Our target is a copper chaperone from Marininema, with this sequence: MAITVLNVKGMSCDHCKASITGALEKISGVDKVTVDIDAGIAIVEHQETISDINILKEAIEEQGYDVEEG

We start from this antibody Fv, numbered sequentially along each chain: VH: QVQLVQSGAEVKKPGSSVKVSCKASGYKSSLPGINWVRQAPGQGLEWMGRISSLLGEADYNGKFKGRVTITADKSTSTAYMELSSLRSEDTAVYYCARFQRGPGASDYWGQGTLVTVSS VL: DIVMTQTPLSLPVTPGEPASISCRSSKSLVDSYGYTGLYWYLQKPGQSPQLLIYQASNRASGVPDRFSGSGSGTDFTLKISRVEAEDVGVYYCAQESEDSVTFGGGTKVEIK

Predicted starting complex, target first:
């Protein structure tokens, strides 16, 4: 089990949280998603078969949110 | 900084096909979701379809079902739109675009590709 | 299919005066995630479209605050509080649903 924390720009509402959570949960190997709107982060618990975190970033970006570096 | 750059203008005969490319640059991850929109001379905007490069899935405007194929190549950050069985009414500028769906993203459009269908 | 109806088709304006454009959809634009996928674009002569408003009422980055969007459900409005010469072009509303996108027919804004 691995944990990846992503900085997500511009989350402001429960719809944002639901959209991002739903997109990430569709990815094979994602176990749990926690979105903290106030902190601007998505916390993804996932299997180590997900070794390239860009798949997680792409899922968020496809919903219309930028993922900040660093 | 972020850009969608399209292939050049094309002149085609009726009954042939055209394939337009759209290369994303300045993105730090893979190719974003790409939409294709066309605009005939003096006319409005018409959505053709889109692709999710992450899932490899495409949605199409039913008007174009059977004639349009949208694909993506993640290794080159390039999306493609192929329109077959061309007719004169397919003469248009074809755009690729990333639509802004939420506050944390930016909207980007390619420069457009003129496709002229004439005999 | 969702039909987007824009009025007026042509809108001659005097600089400094307000302008208003209407867009109506054949179905409610609230998607399965609860947001309104309604957008406003401006296409200036010879340019690609540029986004003004996303989610019915939110200005895109760099868009002047003289532009505002309002409405919900099926009835939407774009307002320009004081039209400037640089605002000429064709305005489009657009909807994005789960599996389709539809543009309105456009409103040509011209200086009279």
């Amino acid at each position: 089990m691995a944990i990846t924390v992503l900085n997500v720009k511009g989350m402001s509402c429960d719809h944002c949280k639901a959209s991002i959570t739903g997109a990430l949960e569709k990815i094979s190997g994602v176990d749990k998603v926690t979105v903290d709107i106030d902190a601007g982060i998505a916390i993804v618990e996932h299997q180590e078969t997900i070794s390239d975190i860009n798949i997680l970033k792409e899922a968020i970006e496809e919903q219309g949110y930028d993922v900040e570096e660093g | 900084q972020v850009q969608l750059v399209q292939s050049g203008a094309e002149v085609k005969k009726p009954g042939s096909s055209v394939k337009v490319s759209c290369k994303a640059s300045g993105y730090k991850s893979s190719l974003p979701g790409i939409n294709w929109v066309r605009q005939a001379p003096g006319q409005g905007l018409e959505w053709m379809g889109r692709i999710s490069s992450l899932l490899g899935e495409a949605d199409y405007n039913g008007k174009f079902k059977g004639r349009v194929t949208i694909t993506a190549d993640k290794s080159t950050s390039t999306a493609y739109m192929e329109l077959s069985s061309l007719r004169s009414e397919d003469t248009a500028v074809y755009y690729c675009a990333r639509f802004q769906r939420g506050p944390g993203a930016s909207d980007y459009w390619g420069q457009g590709t003129l496709v002229t269908v004439s005999s | 299919d969702i039909v987007m109806t824009q009025t007026p088709l042509s809108l001659p304006v005097t600089p400094g005066e307000p302008a208003s454009i209407s867009c109506r959809s054949s179905k409610s634009l609230v998607d399965s995630y609860g947001y309104t996928g309604l957008y406003w674009y401006l296409q200036k002569p010879g340019q690609s479209p540029q986004l003004l408003i996303y989610q019915a009422s939110n200005r895109a980055s760099g868009v002047p605050d003289r532009f505002s969007g309002s409405g919900s459900g099926t009835d939407f409005t774009l307002k320009i509080s004081r039209v400037e010469a640089e605002d000429v072009g064709v305005y489009y509303c657009a909807q994005e649903s789960e599996d389709s996108v539809t543009f309105g027919g456009g409103t040509k804004v011209e200086i009279k």

The site spans the target's helices around His15, Lys26 and Glu62 and its loops around Gly10 and Gly64 to Asp66, a mix of charged and nonpolar surface. The starting antibody has no reliably modelled position on it. Every structure and outcome here is computed, and none has been checked by experiment.

## Variant 1

We begin with heavy-chain K28L/R101S/G104A, which is predicted to bind worse than the start. These swaps remove positive charge from CDR-H1 and CDR-H3, along with a flexible glycine. Neither design settles convincingly on the target, so contacts cannot tell us why it loses. We keep the start.

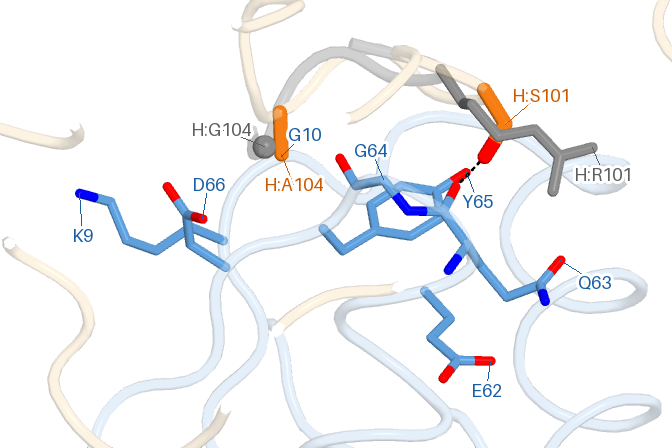
Heavy-chain R101S/G104A is shown near target Gly10 and Glu62 to Asp66, with old side chains gray, new ones orange and target residues blue. Dashes in these pictures mark polar contacts in a single prediction; only those that persist from model to model count as bonds in the text.

## Variant 2

Next comes heavy-chain L55F/Q100R/P103E with light-chain S97D. This is a better predicted binder, and we now have an interface to read. Heavy-chain Phe55 rests against target Lys26 and Ile27, while heavy-chain Arg100 forms a salt bridge with target Asp66. Heavy-chain Glu103 makes a backbone-to-backbone hydrogen bond with target Gly10, perhaps helped by losing the rigid proline. Light-chain Asp97 makes no lasting contact. We cannot divide the credit, and all four swaps go forward.

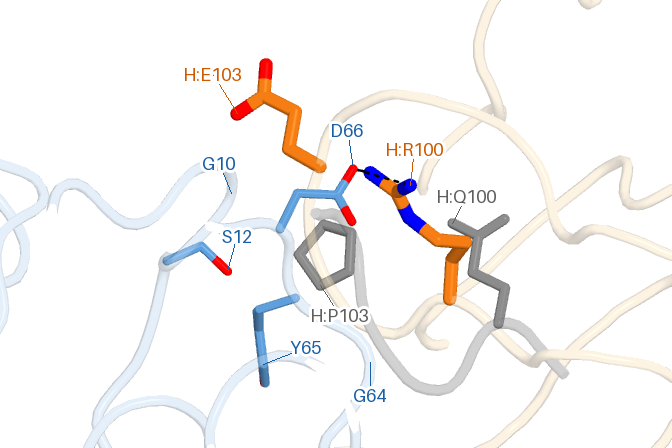
Heavy-chain Q100R/P103E is shown with target Gly10, Ser12 and Gly64 to Asp66.

## Variant 3

Heavy-chain S53T/G102I with light-chain D31I underperforms the best design so far in silico. Heavy-chain Ser53 was hydrogen-bonding to target Glu62, and light-chain Asp31 to target His15. An isoleucine side chain cannot replace the histidine bond, and at heavy-chain 102 it may crowd the target's loops. That remains inference, since the variant cannot be placed reliably.

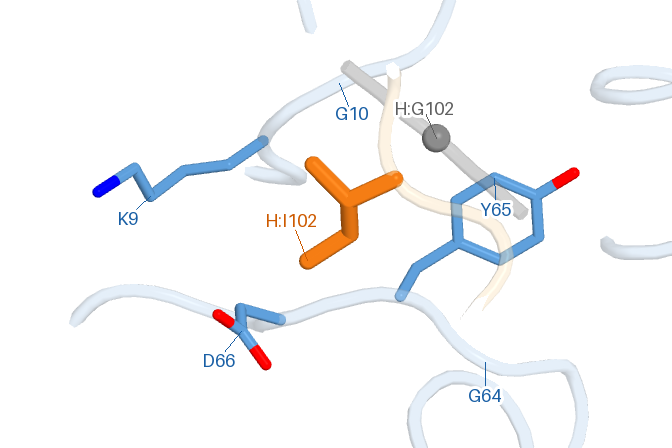
Heavy-chain G102I appears beside target Lys9, Gly10 and Gly64 to Asp66.

## Variant 4

Now take heavy-chain F55H/F99Q/E103T with light-chain Y35Q. It is expected to be a much weaker binder, and no clear binding mode emerges. It gives up the heavy-chain Phe55 ring against target Lys26 and Ile27, and the light-chain Tyr35 ring against target His15. Smaller, more polar replacements plausibly cover those surfaces less well.

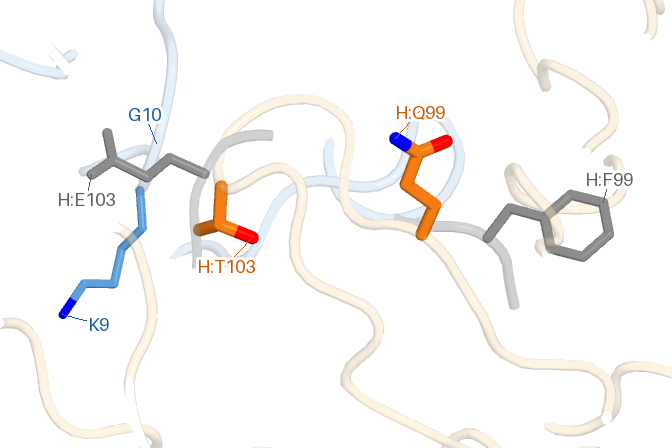
Heavy-chain F99Q/E103T is drawn with target Lys9 and Gly10.

## Variant 5

A single swap, heavy-chain A105L, is computed to be favorable. The alanine had no persistent contact, whereas the longer leucine just reaches target Lys9, Gly64 and Asp66. Meanwhile, heavy-chain Arg98 stops packing against target Gly64. The gain belongs to this swap, though such light contacts explain it only partly. We carry it forward.

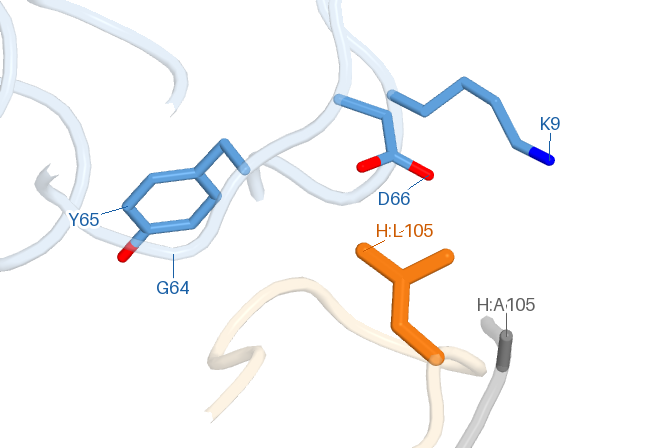
Heavy-chain A105L is shown with target Lys9 and Gly64 to Asp66.

## Variant 6

Heavy-chain S29M/S30D/S52K/R101Q gives a far poorer predicted binder, with no dependable placement. Look at what the serines were doing: heavy-chain Ser29, Ser30 and Ser52 hydrogen-bonded to target Glu61, Glu58 and Glu62, respectively. Small hydroxyl groups suit this acidic helix. Methionine lacks the hydroxyl, aspartate may be repelled, and lysine, despite its complementary charge, may be too long.

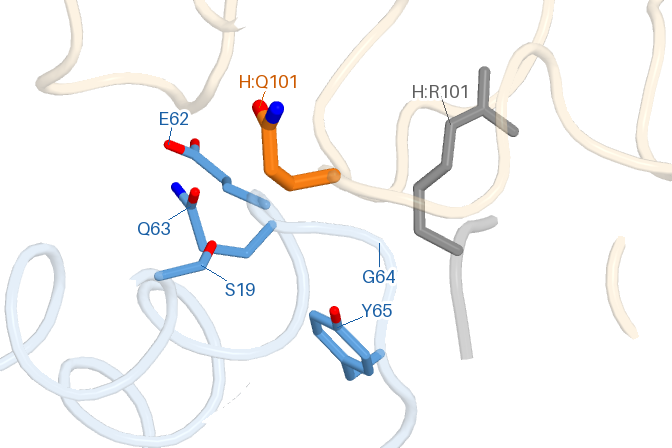
Heavy-chain R101Q is overlaid on the earlier design's pose, near target Ser19 and Glu62 to Tyr65.

## Variant 7

With heavy-chain Y27Q/L54Y/R98M/G102N, the antibody is predicted to bind much worse, and its position becomes uncertain. Heavy-chain Leu54 lay against target Ile55, Glu58 and Ala59, where tyrosine may fit awkwardly. Heavy-chain Arg98 paired with target Asp66 and hydrogen-bonded to the target backbone at Glu61 and Tyr65. A methionine side chain can do neither job.

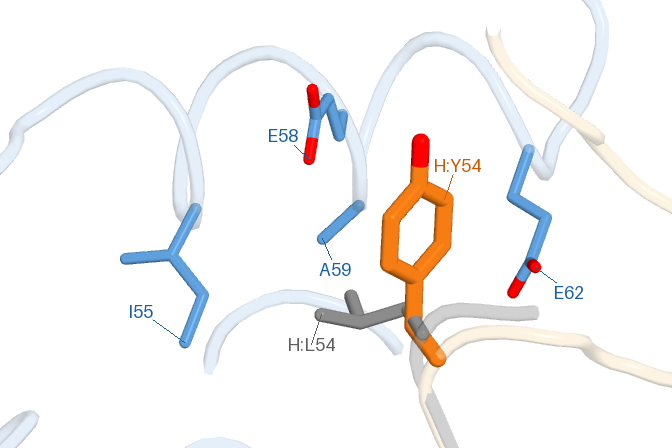
Heavy-chain L54Y appears with target Ile55, Glu58, Ala59 and Glu62.

## Variant 8

Heavy-chain P32T/G33V/R101Q with light-chain G37S outperforms the best design so far in silico. Heavy-chain positions 32 and 33 only grazed target Glu62. Now both press against it, and the threonine also meets target Glu61. This closer fit may outweigh the hydrogen bonds lost from heavy-chain Ser53 and Arg98.

Heavy-chain Gln101 keeps the backbone bond to target Gly64 and lies against that glycine and target Tyr65, suggesting that R101Q was not the main trouble in variant 6. Light-chain Ser37 stays off the target. We adopt all four swaps.

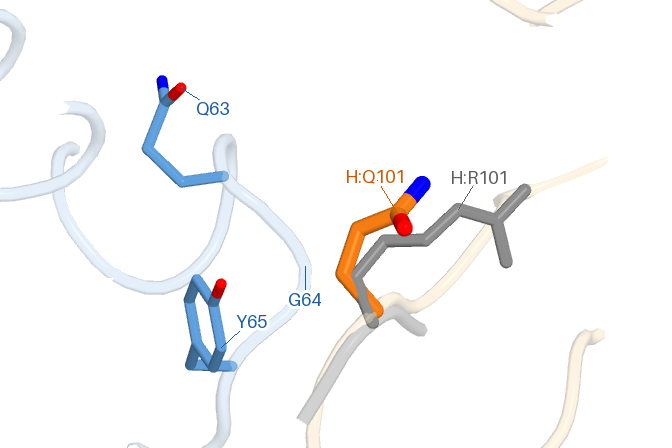
Heavy-chain R101Q is shown beside target Gln63, Gly64 and Tyr65.

## Variant 9

Pair heavy-chain G56Q with light-chain A60L, and we get what is expected to be a stronger binder. Neither position holds a contact with the target, before or after. Elsewhere, heavy-chain Arg100 gains packing against target Gly64, and heavy-chain Gln101 against target Gln63, so the effect may be indirect. Both swaps stay.

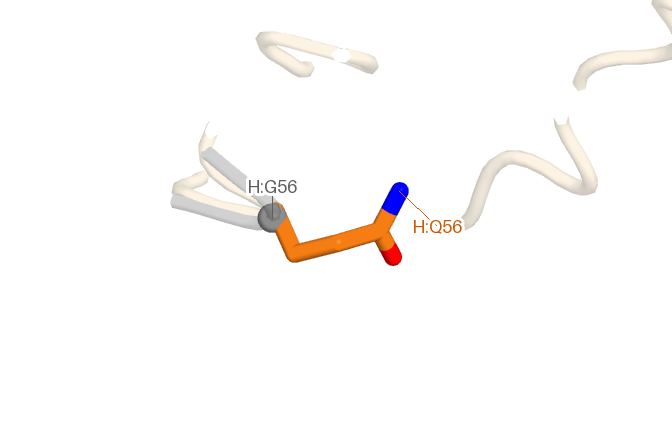
Heavy-chain G56Q is shown with no target residue near enough to draw.

## Variant 10

Heavy-chain L54F/L105G with light-chain Y33L/Y35F is computed to be strongly unfavorable. Both phenylalanines preserve the earlier contacts, and heavy-chain Phe54 even adds target Ile27. But heavy-chain Gly105 lets go of target Tyr65 and Asp66, and light-chain Leu33 covers only target His15, where tyrosine also covered target Asp14 and Ala18. The salt bridge from heavy-chain Arg100 to target Asp66 disappears too. These losses are the likelier explanation.

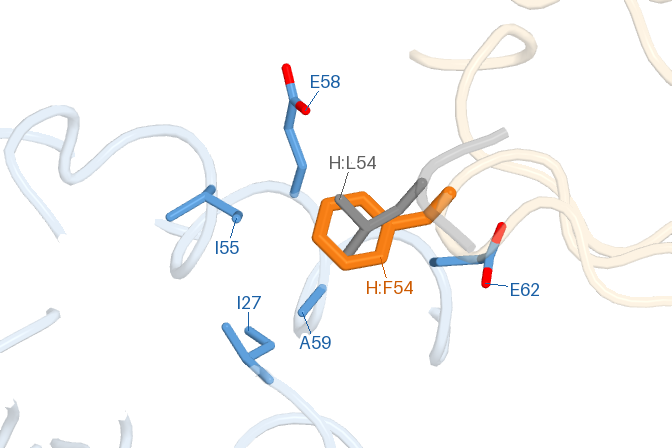
Heavy-chain L54F is drawn among target Ile27, Ile55, Glu58, Ala59 and Glu62.

## Variant 11

Heavy-chain T32G/F55Y/Q101H is a poorer predicted binder. New hydrogen bonds do appear, from heavy-chain Tyr55 and His101 to the target backbone at Ala23 and Gln63, respectively. Yet the tyrosine loses target Ile27, the histidine loses target Tyr65, and heavy-chain Gly32 merely brushes target Glu62. The added bonds apparently do not repay the lost packing.

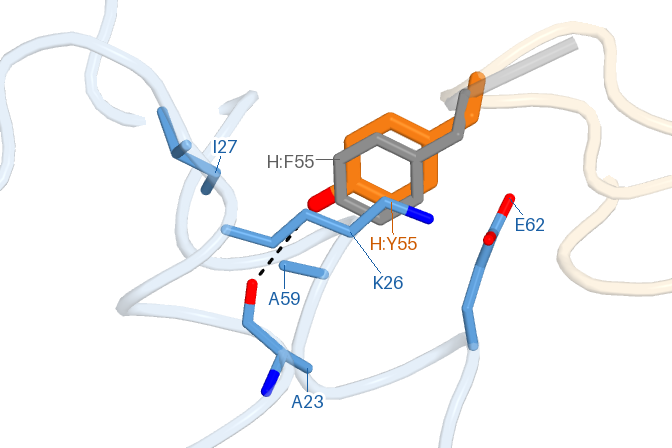
Heavy-chain F55Y appears with target Ala23, Lys26, Ile27, Ala59 and Glu62.

## Variant 12

Here we have heavy-chain S30Y/L54F/R100K with light-chain Y33K, which underperforms badly in silico. There is no trustworthy complex to inspect, so we reason from the old one. Lysine keeps the charge of heavy-chain Arg100 but may not match its geometry at target Asp66. It also lacks the broad ring that light-chain Tyr33 laid across target Asp14, His15 and Ala18.

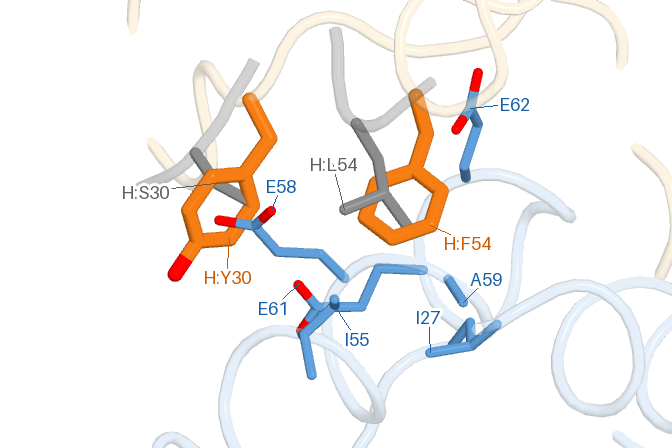
Heavy-chain S30Y/L54F is shown near target Ile27, Ile55, Glu58, Glu61 and Glu62.

## Variant 13

Heavy-chain S30M/T32I/E57Q with light-chain Y35H is predicted to bind far worse, and its docking is unresolved. Neutralizing heavy-chain Glu57 removes a salt bridge to target Lys26. The swaps may also disturb the fit of heavy-chain Thr32 against target Glu61 and Glu62, and of light-chain Tyr35 against target His15.

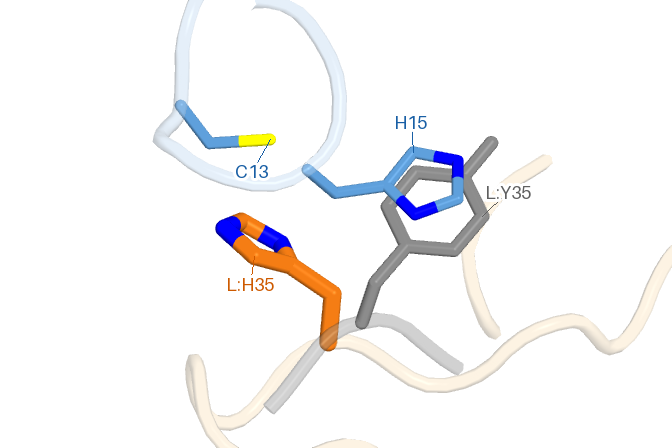
Light-chain Y35H is overlaid on the earlier design's pose, beside target Cys13 and His15.

## Variant 14

Light-chain S100T leaves predicted binding essentially unchanged. Neither serine nor threonine engages the target from this CDR-L3 position, so the extra methyl group seems to matter little. We stay with serine.

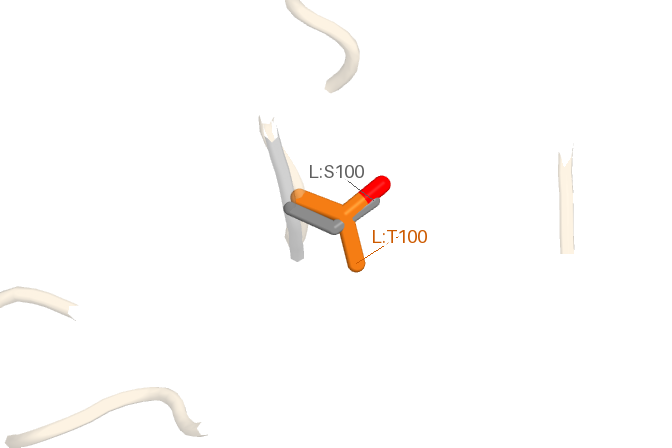
Light-chain S100T is shown with no target residue within drawing range.

## Variant 15

Heavy-chain K28T with light-chain S32E/E96R yields a better predicted binder. None of the new side chains holds a target contact. Heavy-chain position 28 loses target Glu69, and heavy-chain Leu105 loosens from target Tyr65 and Asp66, while heavy-chain Leu54 gains packing against target Glu62. The contacts do not really explain the improvement. All three swaps go forward.

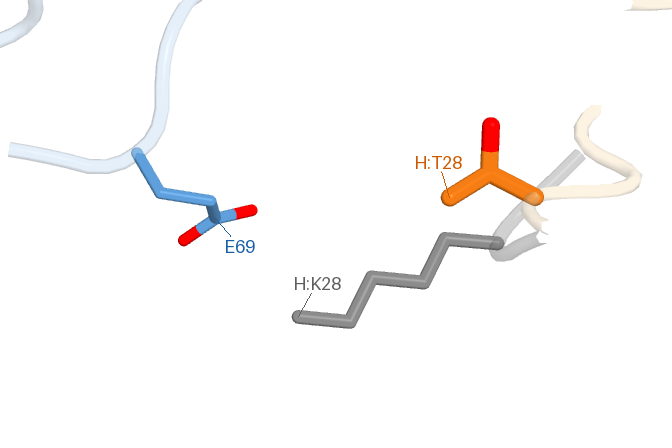
Heavy-chain K28T is drawn with target Glu69.

## Variant 16

Heavy-chain G102N/L105P with light-chain D31E is expected to be a far weaker binder. Heavy-chain Asn102 finds target Gly10 and Tyr65 but gives up the glycine's backbone bond to target Gly64. Heavy-chain Glu103 also loses its backbone bond to target Gly10, suggesting that the asparagine or the proline reshapes the loop. Light-chain Glu31, longer than aspartate, no longer hydrogen-bonds to target His15.

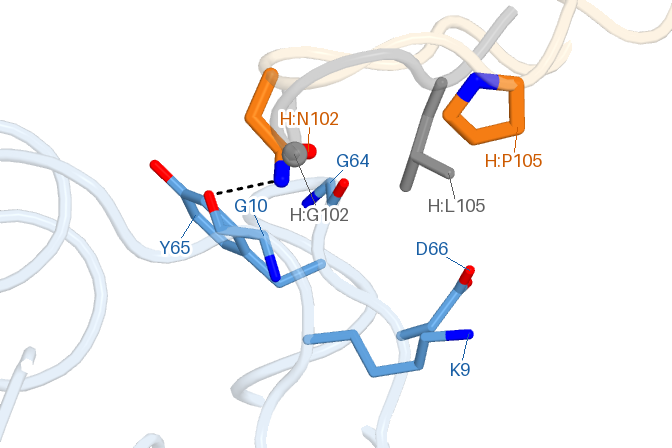
Heavy-chain G102N/L105P appears near target Lys9, Gly10 and Gly64 to Asp66.

## Variant 17

Consider heavy-chain R98I/Q101P/E103D, which is computed to be highly unfavorable. Heavy-chain Asp103 retains the backbone bond to target Gly10, and heavy-chain Arg98 had little contact left to lose. Suspicion therefore falls on heavy-chain Pro101. With neither a backbone NH nor a polar side chain, it loses the glutamine's hydrogen bonds to target Gly64 and His15, and it also leaves target Tyr65.

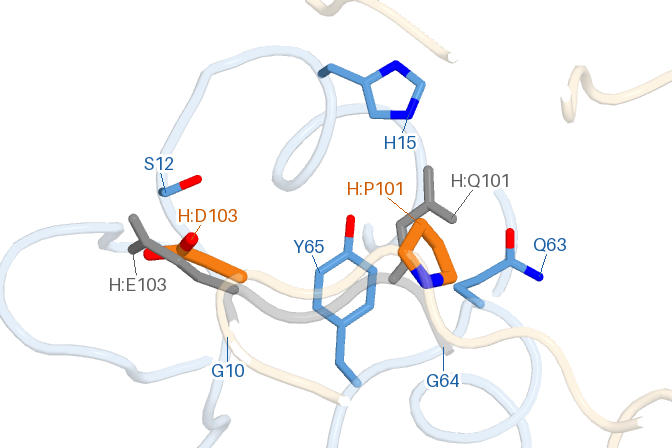
Heavy-chain Q101P/E103D is shown with target Gly10, Ser12, His15 and Gln63 to Tyr65.

## Variant 18

Heavy-chain T32G/F55Y/Q101H/G102A is a much poorer predicted binder. As in variant 11, heavy-chain Gly32 surrenders packing against target Glu61 and Glu62, and heavy-chain Tyr55 loses target Ile27. Heavy-chain Ala102 keeps the backbone bond to target Gly64 and adds contact with target Gly10 and Tyr65. Its methyl group may strain the loop, but we cannot blame it alone: the background has changed, and heavy-chain His101 now also forfeits a hydrogen bond to target His15.

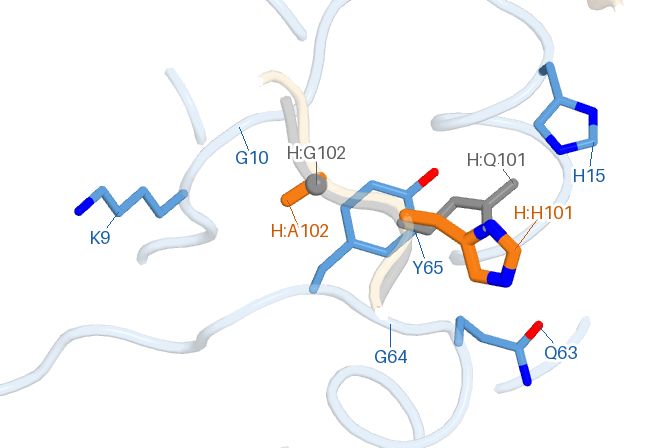
Heavy-chain Q101H/G102A is drawn with target Gly10, His15 and Gln63 to Tyr65.

## What this target wants

The best design overall is variant 15, a far better predicted binder than the start, with a confidently modelled interface. It carries heavy-chain K28T/P32T/G33V/L55F/G56Q/Q100R/R101Q/P103E/A105L and light-chain S32E/G37S/A60L/E96R/S97D.

Here is its sequence: VH: QVQLVQSGAEVKKPGSSVKVSCKASGYTSSLTVINWVRQAPGQGLEWMGRISSLFQEADYNGKFKGRVTITADKSTSTAYMELSSLRSEDTAVYYCARFRQGEGLSDYWGQGTLVTVSS VL: DIVMTQTPLSLPVTPGEPASISCRSSKSLVDEYGYTSLYWYLQKPGQSPQLLIYQASNRLSGVPDRFSGSGSGTDFTLKISRVEAEDVGVYYCAQRDEDSVTFGGGTKVEIK

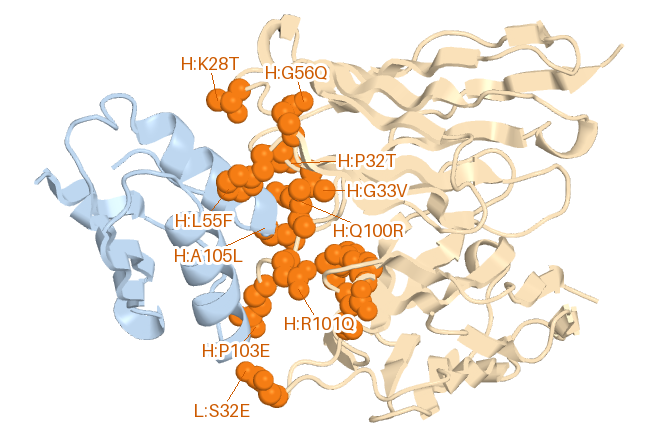
The whole final complex shows the target in pale blue and the binder in pale orange, with side chains that differ from the start as orange spheres.

Along the target's acidic helix, the predictions favor compact side chains around Glu62: heavy-chain Thr32 and Val33 for packing, and heavy-chain Ser52 and Ser53 for hydrogen bonds. Next to these, they favor nonpolar heavy-chain Leu54 and Phe55, against target Ile55 and Ile27 respectively. Complementary charges complete this face, with heavy-chain Glu57, Lys74 and Arg100 meeting target Lys26, Glu58 and Asp66, in that order.

At the target's loops, the predictions favor backbone pairing. Heavy-chain Gln101 and Gly102 bond to target Gly64, and heavy-chain Glu103 to target Gly10. Around target His15, they favor the short acidic light-chain Asp31 and the aromatic light-chain Tyr33 and Tyr35.

They argue against proline at heavy-chain 101, against replacing heavy-chain Gly102, and against trading packing for an extra hydrogen bond or giving up the hydroxyls, rings and salt bridges we have just seen. Most swaps came in groups, so these preferences are firmer as a pattern than at any single position.